The target was holo-ACP synthase from Bacillaceae: MNGIGIDLVDVERIKTLYERWGIRPLQMIFTQEELNLTKSKTQDFNWNSLAGRYALKEAIIKSLPNTQIFSLKDIEILRGHSKEPVINLKGKAADSFSHLQWRCSISHDKNLATAIAMNIGGSQ

The starting design was a minibinder of 87 residues: MEKKENSEESRRLLEKIEEAFKKMENSEFVSFSEIEPFFALLDEFYDRQDYDPDHDVSSDEFSEEDNAKEMLEDELEDAKRVLEKLQ

A model of the two together, with the target as the first chain:
Amino acid sequence: MNGIGIDLVDVERIKTLYERWGIRPLQMIFTQEELNLTKSKTQDFNWNSLAGRYALKEAIIKSLPNTQIFSLKDIEILRGHSKEPVINLKGKAADSFSHLQWRCSISHDKNLATAIAMNIGGSQ
Amino acid sequence: MEKKENSEESRRLLEKIEEAFKKMENSEFVSFSEIEPFFALLDEFYDRQDYDPDHDVSSDEFSEEDNAKEMLEDELEDAKRVLEKLQ
């Protein structure tokens, strides 16, 4: 019920995958909204932001008791009014876990992105 | 010998790609740690064919409805079509 997860992601690996294969691998991980939020007017991605979002998705999955029922796109990381990460569960993830409250944080240092997620079970 | 040997290695790579896909298909979860090696195998496969899968990147349109497994299956089927042209 209450769980915590943490993940560490190499930012360059995600960037290199895009440089080799274009947008297709990113579309397997991120929703179009997530891609739009991290893409500048010059069409460049903010790779720290994308990697941070991926790290948070993994941290959320690790915090859950049943981790094998949905895709990475079912955990959508949006941007709140103060630019904080906002977790939007979709599909099967929402069916099972939409009642959870979250505390999370994303951090970057050089070529590493890390995230921590803690679900606070029960009603508010 | 060169053509036959190259075709056999391409078939071996395609078998590895298909095995990787089937593992992900049988799993309820697909992570970057599975997606990245899958594309590394595709990269090696297409390098042997002297084929550039990125030739149409600037005109790409992508559907939000597709999930990762469907997209991976599409890549596998594309690789199979390329191999069929060698036969």

The site was largely helical, with the target's hydrophobic Leu17, Trp21, Pro25, Met28 and Ile29 bordered by its positively charged Arg13, Arg20, Arg24 and Lys73. The binder covered it with its second and third helices and neighbouring loops. All structures and outcomes described here are unverified computational predictions.

With Phe62Asn and Leu72Tyr, the binder was predicted to grip the target worse. Its loop residue Phe62 had rested against the target's Arg24 and Gln27, and its third-helix Leu72 against the target's Met28. The variant could not be placed reliably, so the loss of one ring could not be separated from the addition of another.

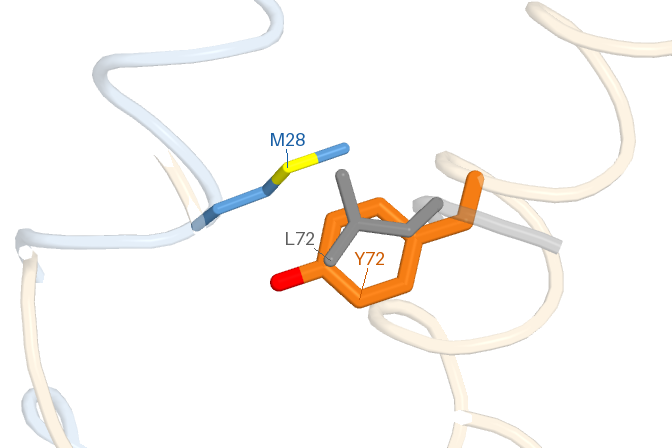
Leu72Tyr beside the target's Met28, with the old side chain gray, the new one orange and target residues blue. These views use one predicted model apiece and draw its polar contacts as dashes; the description keeps to bonds found in a majority of the models.

Next to the starting design, the Glu28Lys and Asp54Leu variant was predicted to bind better. In the binder's loops, Lys28 kept the contact with the target's Ile69 and added a hydrogen bond to its Asn66. Leu54 lay against the target's Trp21, a suitable partner for a hydrophobic side chain, whereas the aspartate had made no lasting contact. Both mutations were carried forward.

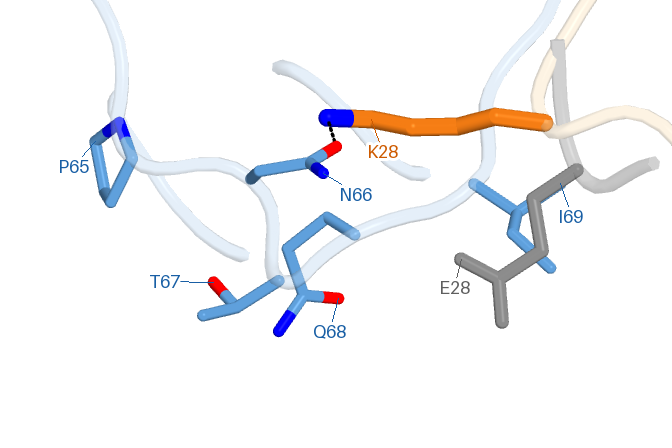
Glu28Lys and the target's Pro65 through Ile69.

Once the binder acquired Phe32Arg and Leu42Met, both in its second helix, the modelled complex was less stable. Phe32 had nestled among the target's Arg13, Ile14, Leu17, Ile29 and Tyr54. Arginine instead reached toward the target's Glu58 and formed a salt bridge with its Asp7, which probably did not repay the lost hydrophobic packing. Met42 still touched the target's Trp21.

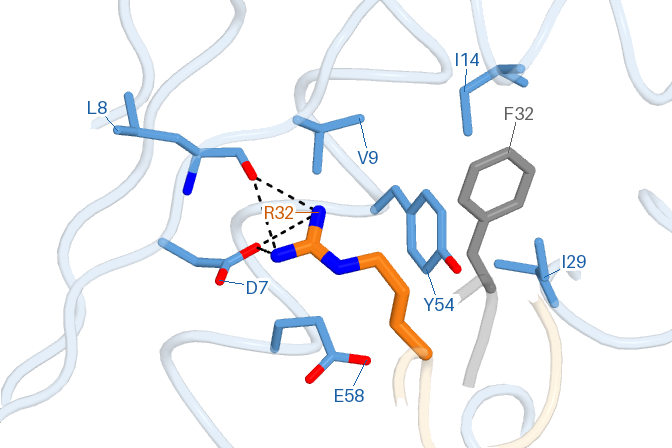
Phe32Arg among the target's Asp7, Ile14, Ile29, Tyr54 and Glu58.

Ile35Trp and Asp43Arg left the predicted grip far worse, with no dependable placement. In the binder's second helix, Ile35 had fitted against the target's Met28 and Ile29, and Asp43 had formed a salt bridge with its Arg20. Crowding by tryptophan and repulsion between arginines were both plausible causes.

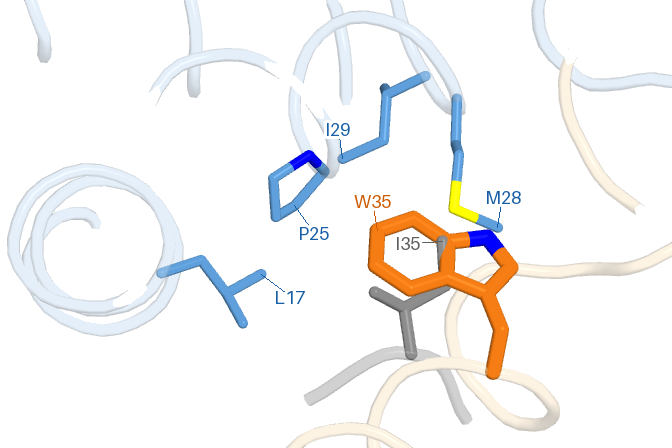
Ile35Trp near the target's Leu17, Pro25, Met28 and Ile29.

Compared with the best design so far, the Glu36Arg and Asp74Pro variant was predicted to bind far worse, and its position was uncertain. The first mutation reversed a charge that had paired with the target's Arg13. The second replaced a residue that only grazed the target's Arg24, but proline may have disrupted the binder's third helix.

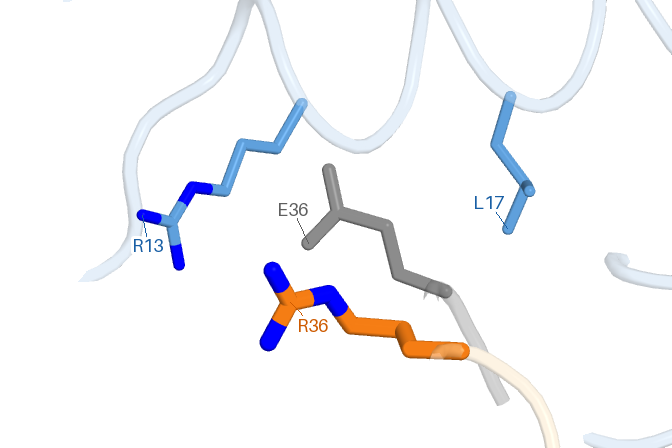
Glu36Arg beside the target's Arg13 and Leu17.

When the binder took on Leu42Ile and Glu64Val, the computed complex was far less stable. Its Leu42 had touched the target's Trp21, while its loop residue Glu64 had hydrogen-bonded to the backbone of the target's Gln32. Valine's side chain cannot make that bond, but without a reliable model of the complex the cause remained open.

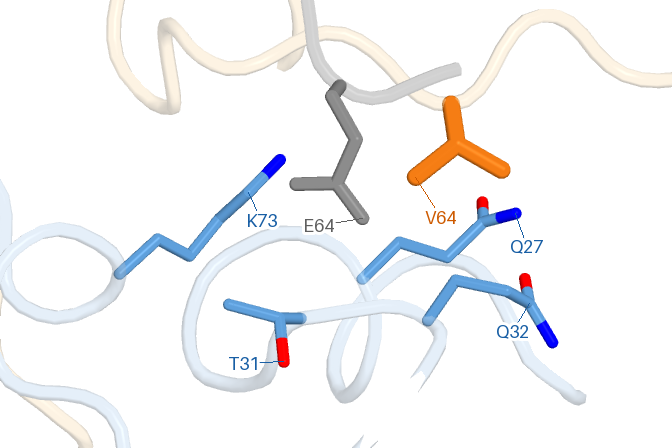
Glu64Val, laid onto the earlier design's pose, near the target's Gln27, Thr31, Gln32 and Lys73.

With Ile35Phe and Leu72Val, the binder was expected to grip far worse. Both original side chains had pressed on the target's Met28, and the variant found no convincing position. Enlarging one and shortening the other may have spoiled a close fit around that methionine.

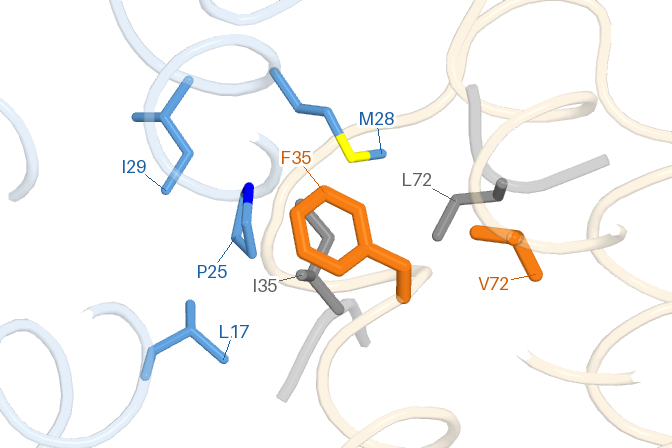
Ile35Phe and Leu72Val around the target's Leu17, Pro25, Met28 and Ile29.

Next to the best design so far, the Phe62Tyr and Glu75Asp variant was predicted to bind better. Tyr62 kept a ring against the target's Gln27. In the third helix, the shorter Asp75 preserved the salt bridge to the target's Arg24 and also packed against it, while the backbone of the binder's Met71 gained a hydrogen bond to that arginine. A closer fit there may have helped, and both mutations were retained.

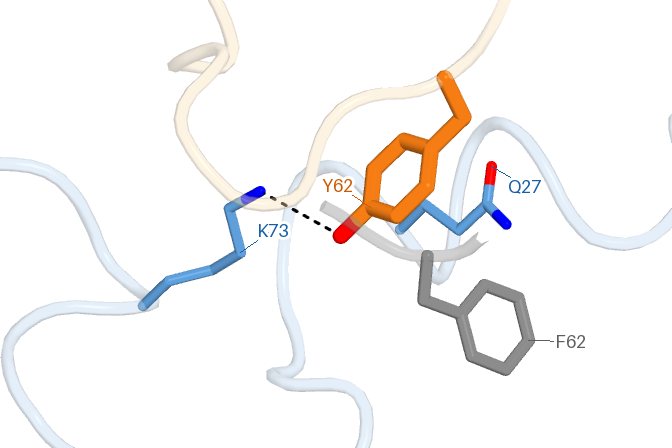
Phe62Tyr near the target's Gln27 and Lys73, with the old binder laid onto the new pose.

After Phe39Leu and Glu64Lys, the modelled complex was less stable. From the second helix, Phe39 had spanned the target's Leu17, Trp21, Pro25 and Met28, and the smaller leucine no longer reached the methionine. Lys64 lost the backbone hydrogen bond that Glu64 was by then making to the target's Lys73, and put a like charge nearby.

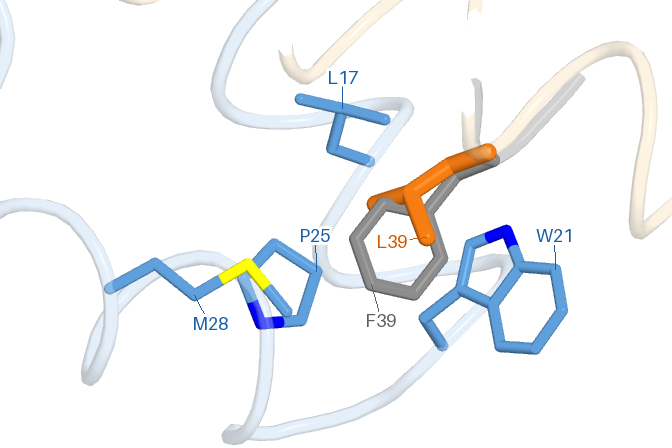
Phe39Leu against the target's Leu17, Trp21, Pro25 and Met28.

Glu36Gln and Ser63Ala weakened the predicted grip. Gln36 still lay against the target's Arg13 but, being neutral, could not form the salt bridge. In the binder's loop, Ala63 lost a faint contact with the target's Lys73, and the neighbouring Glu64 lost its backbone bond to that lysine.

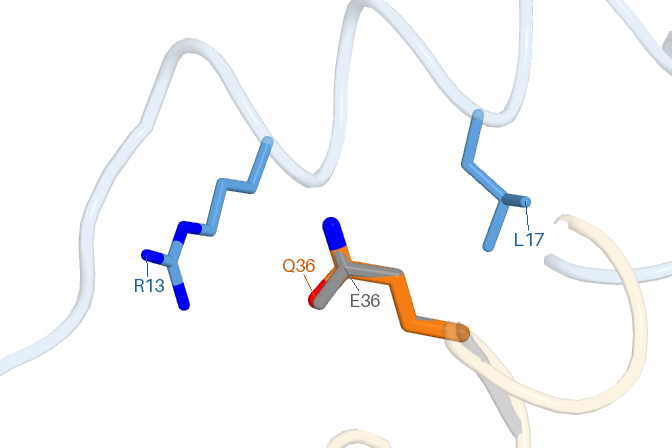
Glu36Gln beside the target's Arg13 and Leu17.

Relative to the best design so far, the Leu42Val and Ala68Thr variant was predicted to bind far worse. The short Val42 fell out of contact with the target's Trp21, and the binder's Phe39 shifted from the target's Leu17 toward its Arg24. In the third helix, Thr68 gained hydrogen bonds to the target's Ser71 and Met28 backbone, but these apparently did not offset the disturbed packing.

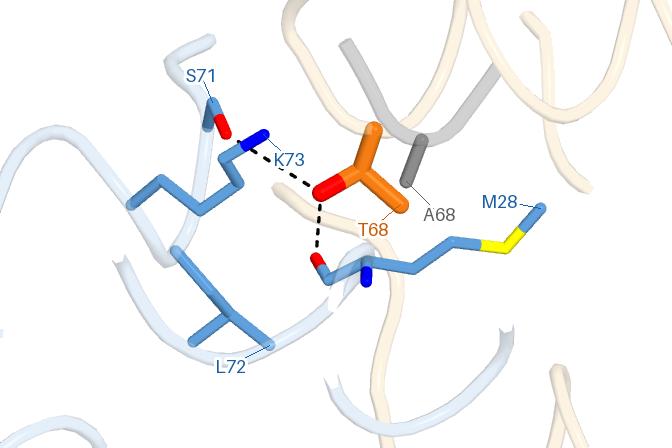
Ala68Thr near the target's Met28, Ser71, Leu72 and Lys73.

Once the binder acquired Lys28Trp and Leu42Ile, the computed complex was less stable. Trp28 spread over the target's Ile61, Asn66, Gln68, Ile69 and Phe70, keeping a backbone hydrogen bond with the last, and Ile42 still met the target's Trp21. The contacts did not explain the decline.

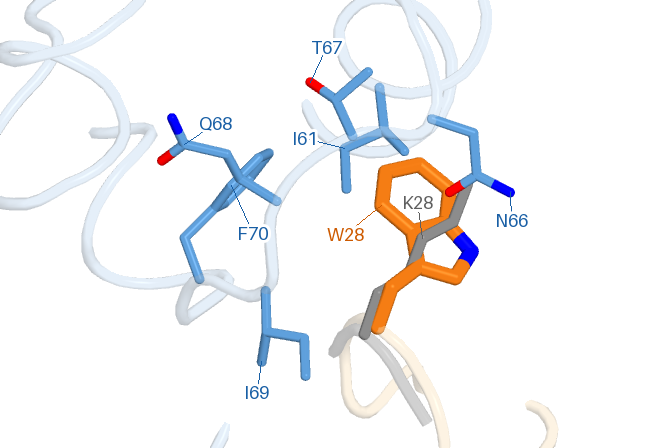
Lys28Trp beside the target's Ile61 and Asn66 through Phe70.

With Phe39Met and Glu64Gln, the binder was predicted to grip worse. Met39 held the target's Leu17 and Trp21 but lost its Pro25 and Met28, suggesting that a flexible chain covered this patch less well than a ring. Gln64 no longer made a persistent contact with the target.

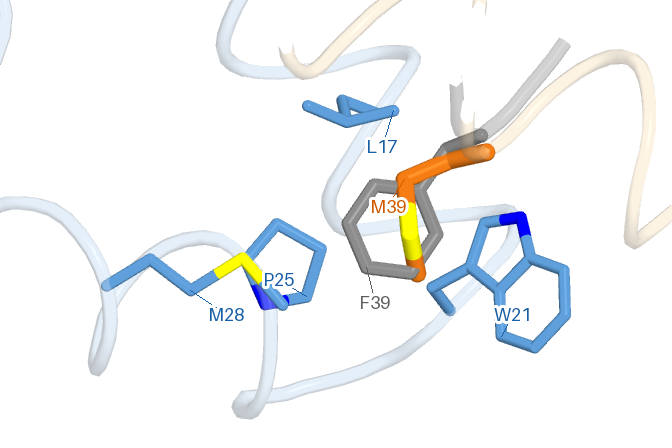
Phe39Met against the target's Leu17, Trp21, Pro25 and Met28.

Next to the best design so far, the Glu64Leu and Asp75Leu variant was expected to bind far worse. Leu64 lost the backbone bond to the target's Lys73. Leu75 gave up the salt bridge and only brushed the target's Arg24, which also lost its bond to the binder's Met71. Hydrophobic side chains seemed poorly suited to this charged border.

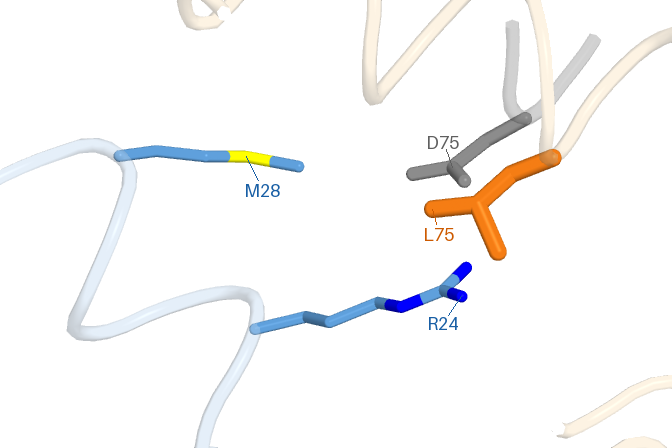
Asp75Leu near the target's Arg24 and Met28.

When the binder took on Lys28Tyr and Tyr62His, the modelled complex was less stable. Tyr28 kept the contacts with the target's Ile69 and Phe70 and added its Asn66. However, His62 left the target's Gln27, and the binder's Glu64 lost its bond to the target's Lys73, so the cost may have arisen in that binder loop.

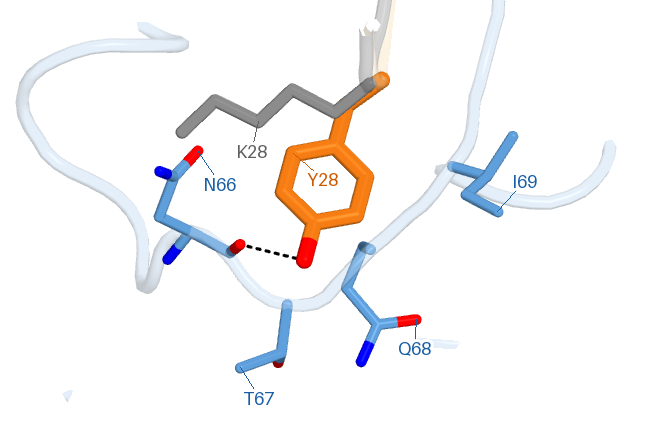
Lys28Tyr beside the target's Asn66 through Ile69.

Phe32Leu and Ser59Phe improved the predicted grip. Leu32 lost the target's Leu17 but remained among its Arg13, Ile14, Ile29 and Tyr54, and the binder's Glu36 now touched Leu17 instead. In the loop, where Ser59 had made no stable contact, Phe59 lay against the target's Trp21 and Arg24, both good partners for an aromatic ring. That may have outweighed the loss of the binder's Lys28 backbone bond to the target's Phe70. Both mutations were kept.

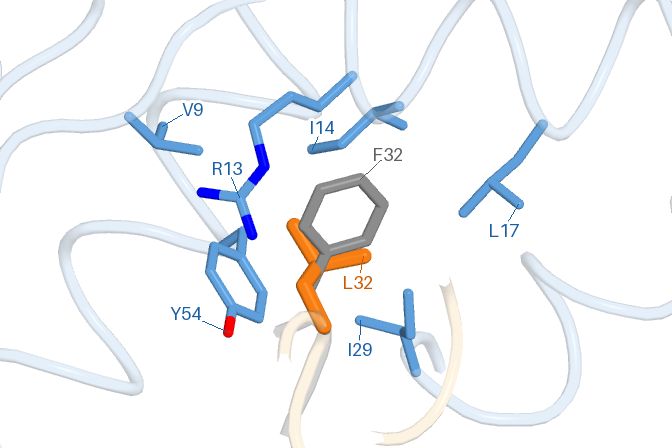
Phe32Leu among the target's Arg13, Ile14, Leu17, Ile29 and Tyr54.

Compared with the best design so far, the Asp66Ser and Asn67Ser variant was predicted to bind about equally well. The binder's loop position 66 bonded to the target's Lys73 through its backbone, which serine preserved, and Asn67 had only skimmed the target's Ser71. Neither side chain seemed essential, and the mutations were not adopted.

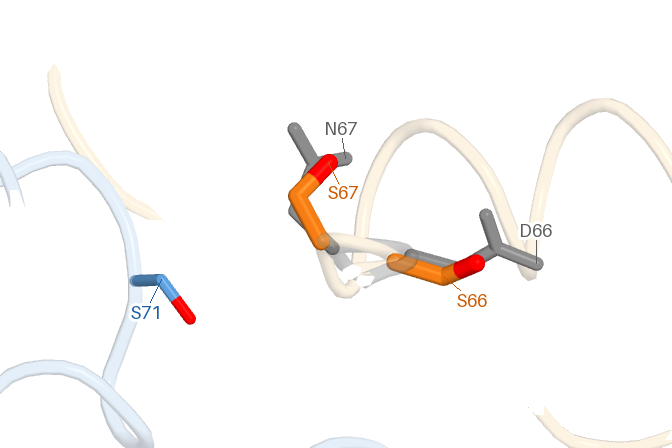
Asp66Ser and Asn67Ser near the target's Ser71.

After Phe39Glu and Glu64Ala, the computed complex was far less stable. Glu39 lost the target's Leu17 and Met28 and placed a charge against its Trp21 and Pro25, which was probably costly on so hydrophobic a surface. Ala64 kept the backbone bond to the target's Lys73 but lost contact with its Thr31.

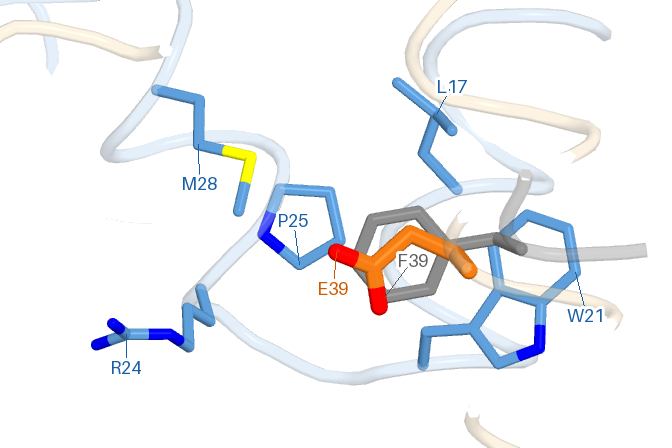
Phe39Glu near the target's Leu17, Trp21, Arg24, Pro25 and Met28.

The best design overall carried Glu28Lys, Phe32Leu, Asp54Leu, Ser59Phe, Phe62Tyr and Glu75Asp. It had a confidently modelled interface and was predicted to bind far better than the starting design: MEKKENSEESRRLLEKIEEAFKKMENSKFVSLSEIEPFFALLDEFYDRQDYDPLHDVSFDEYSEEDNAKEMLEDDLEDAKRVLEKLQ

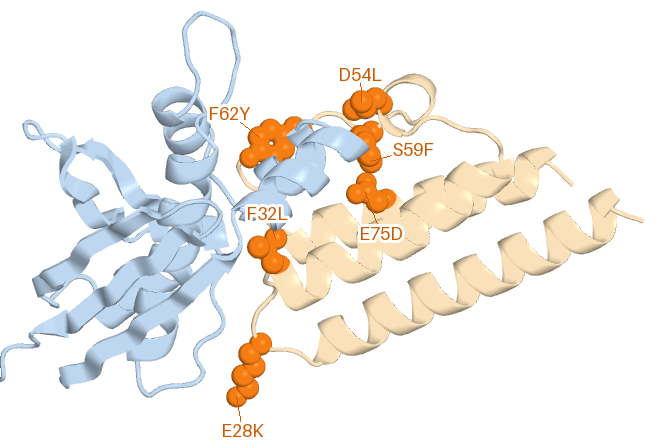
The final complex, with the target pale blue, the binder pale orange and side chains that differ from the start as orange spheres.

Because mutations came in pairs, individual contributions remained inferences. The predictions favored a hydrophobic centre: leucine or phenylalanine at binder position 32, Phe39 across the target's Leu17, Trp21, Pro25 and Met28, and the binder's Ile35, Ala68, Met71 and Leu72 around that methionine. They also favored enclosing the target's Trp21 with the binder's Leu42, Tyr46, Leu54 and Phe59. At the border, they favored acidic side chains at binder positions 36, 43 and 75, facing the target's Arg13, Arg20 and Arg24, together with the binder's Lys28, Tyr62 and Glu64. They disfavored charges in the hydrophobic centre, replacements for Phe39 or Glu64, large rings at positions 28 and 35, proline in the third helix, and removal or reversal of the charges paired with the target's arginines.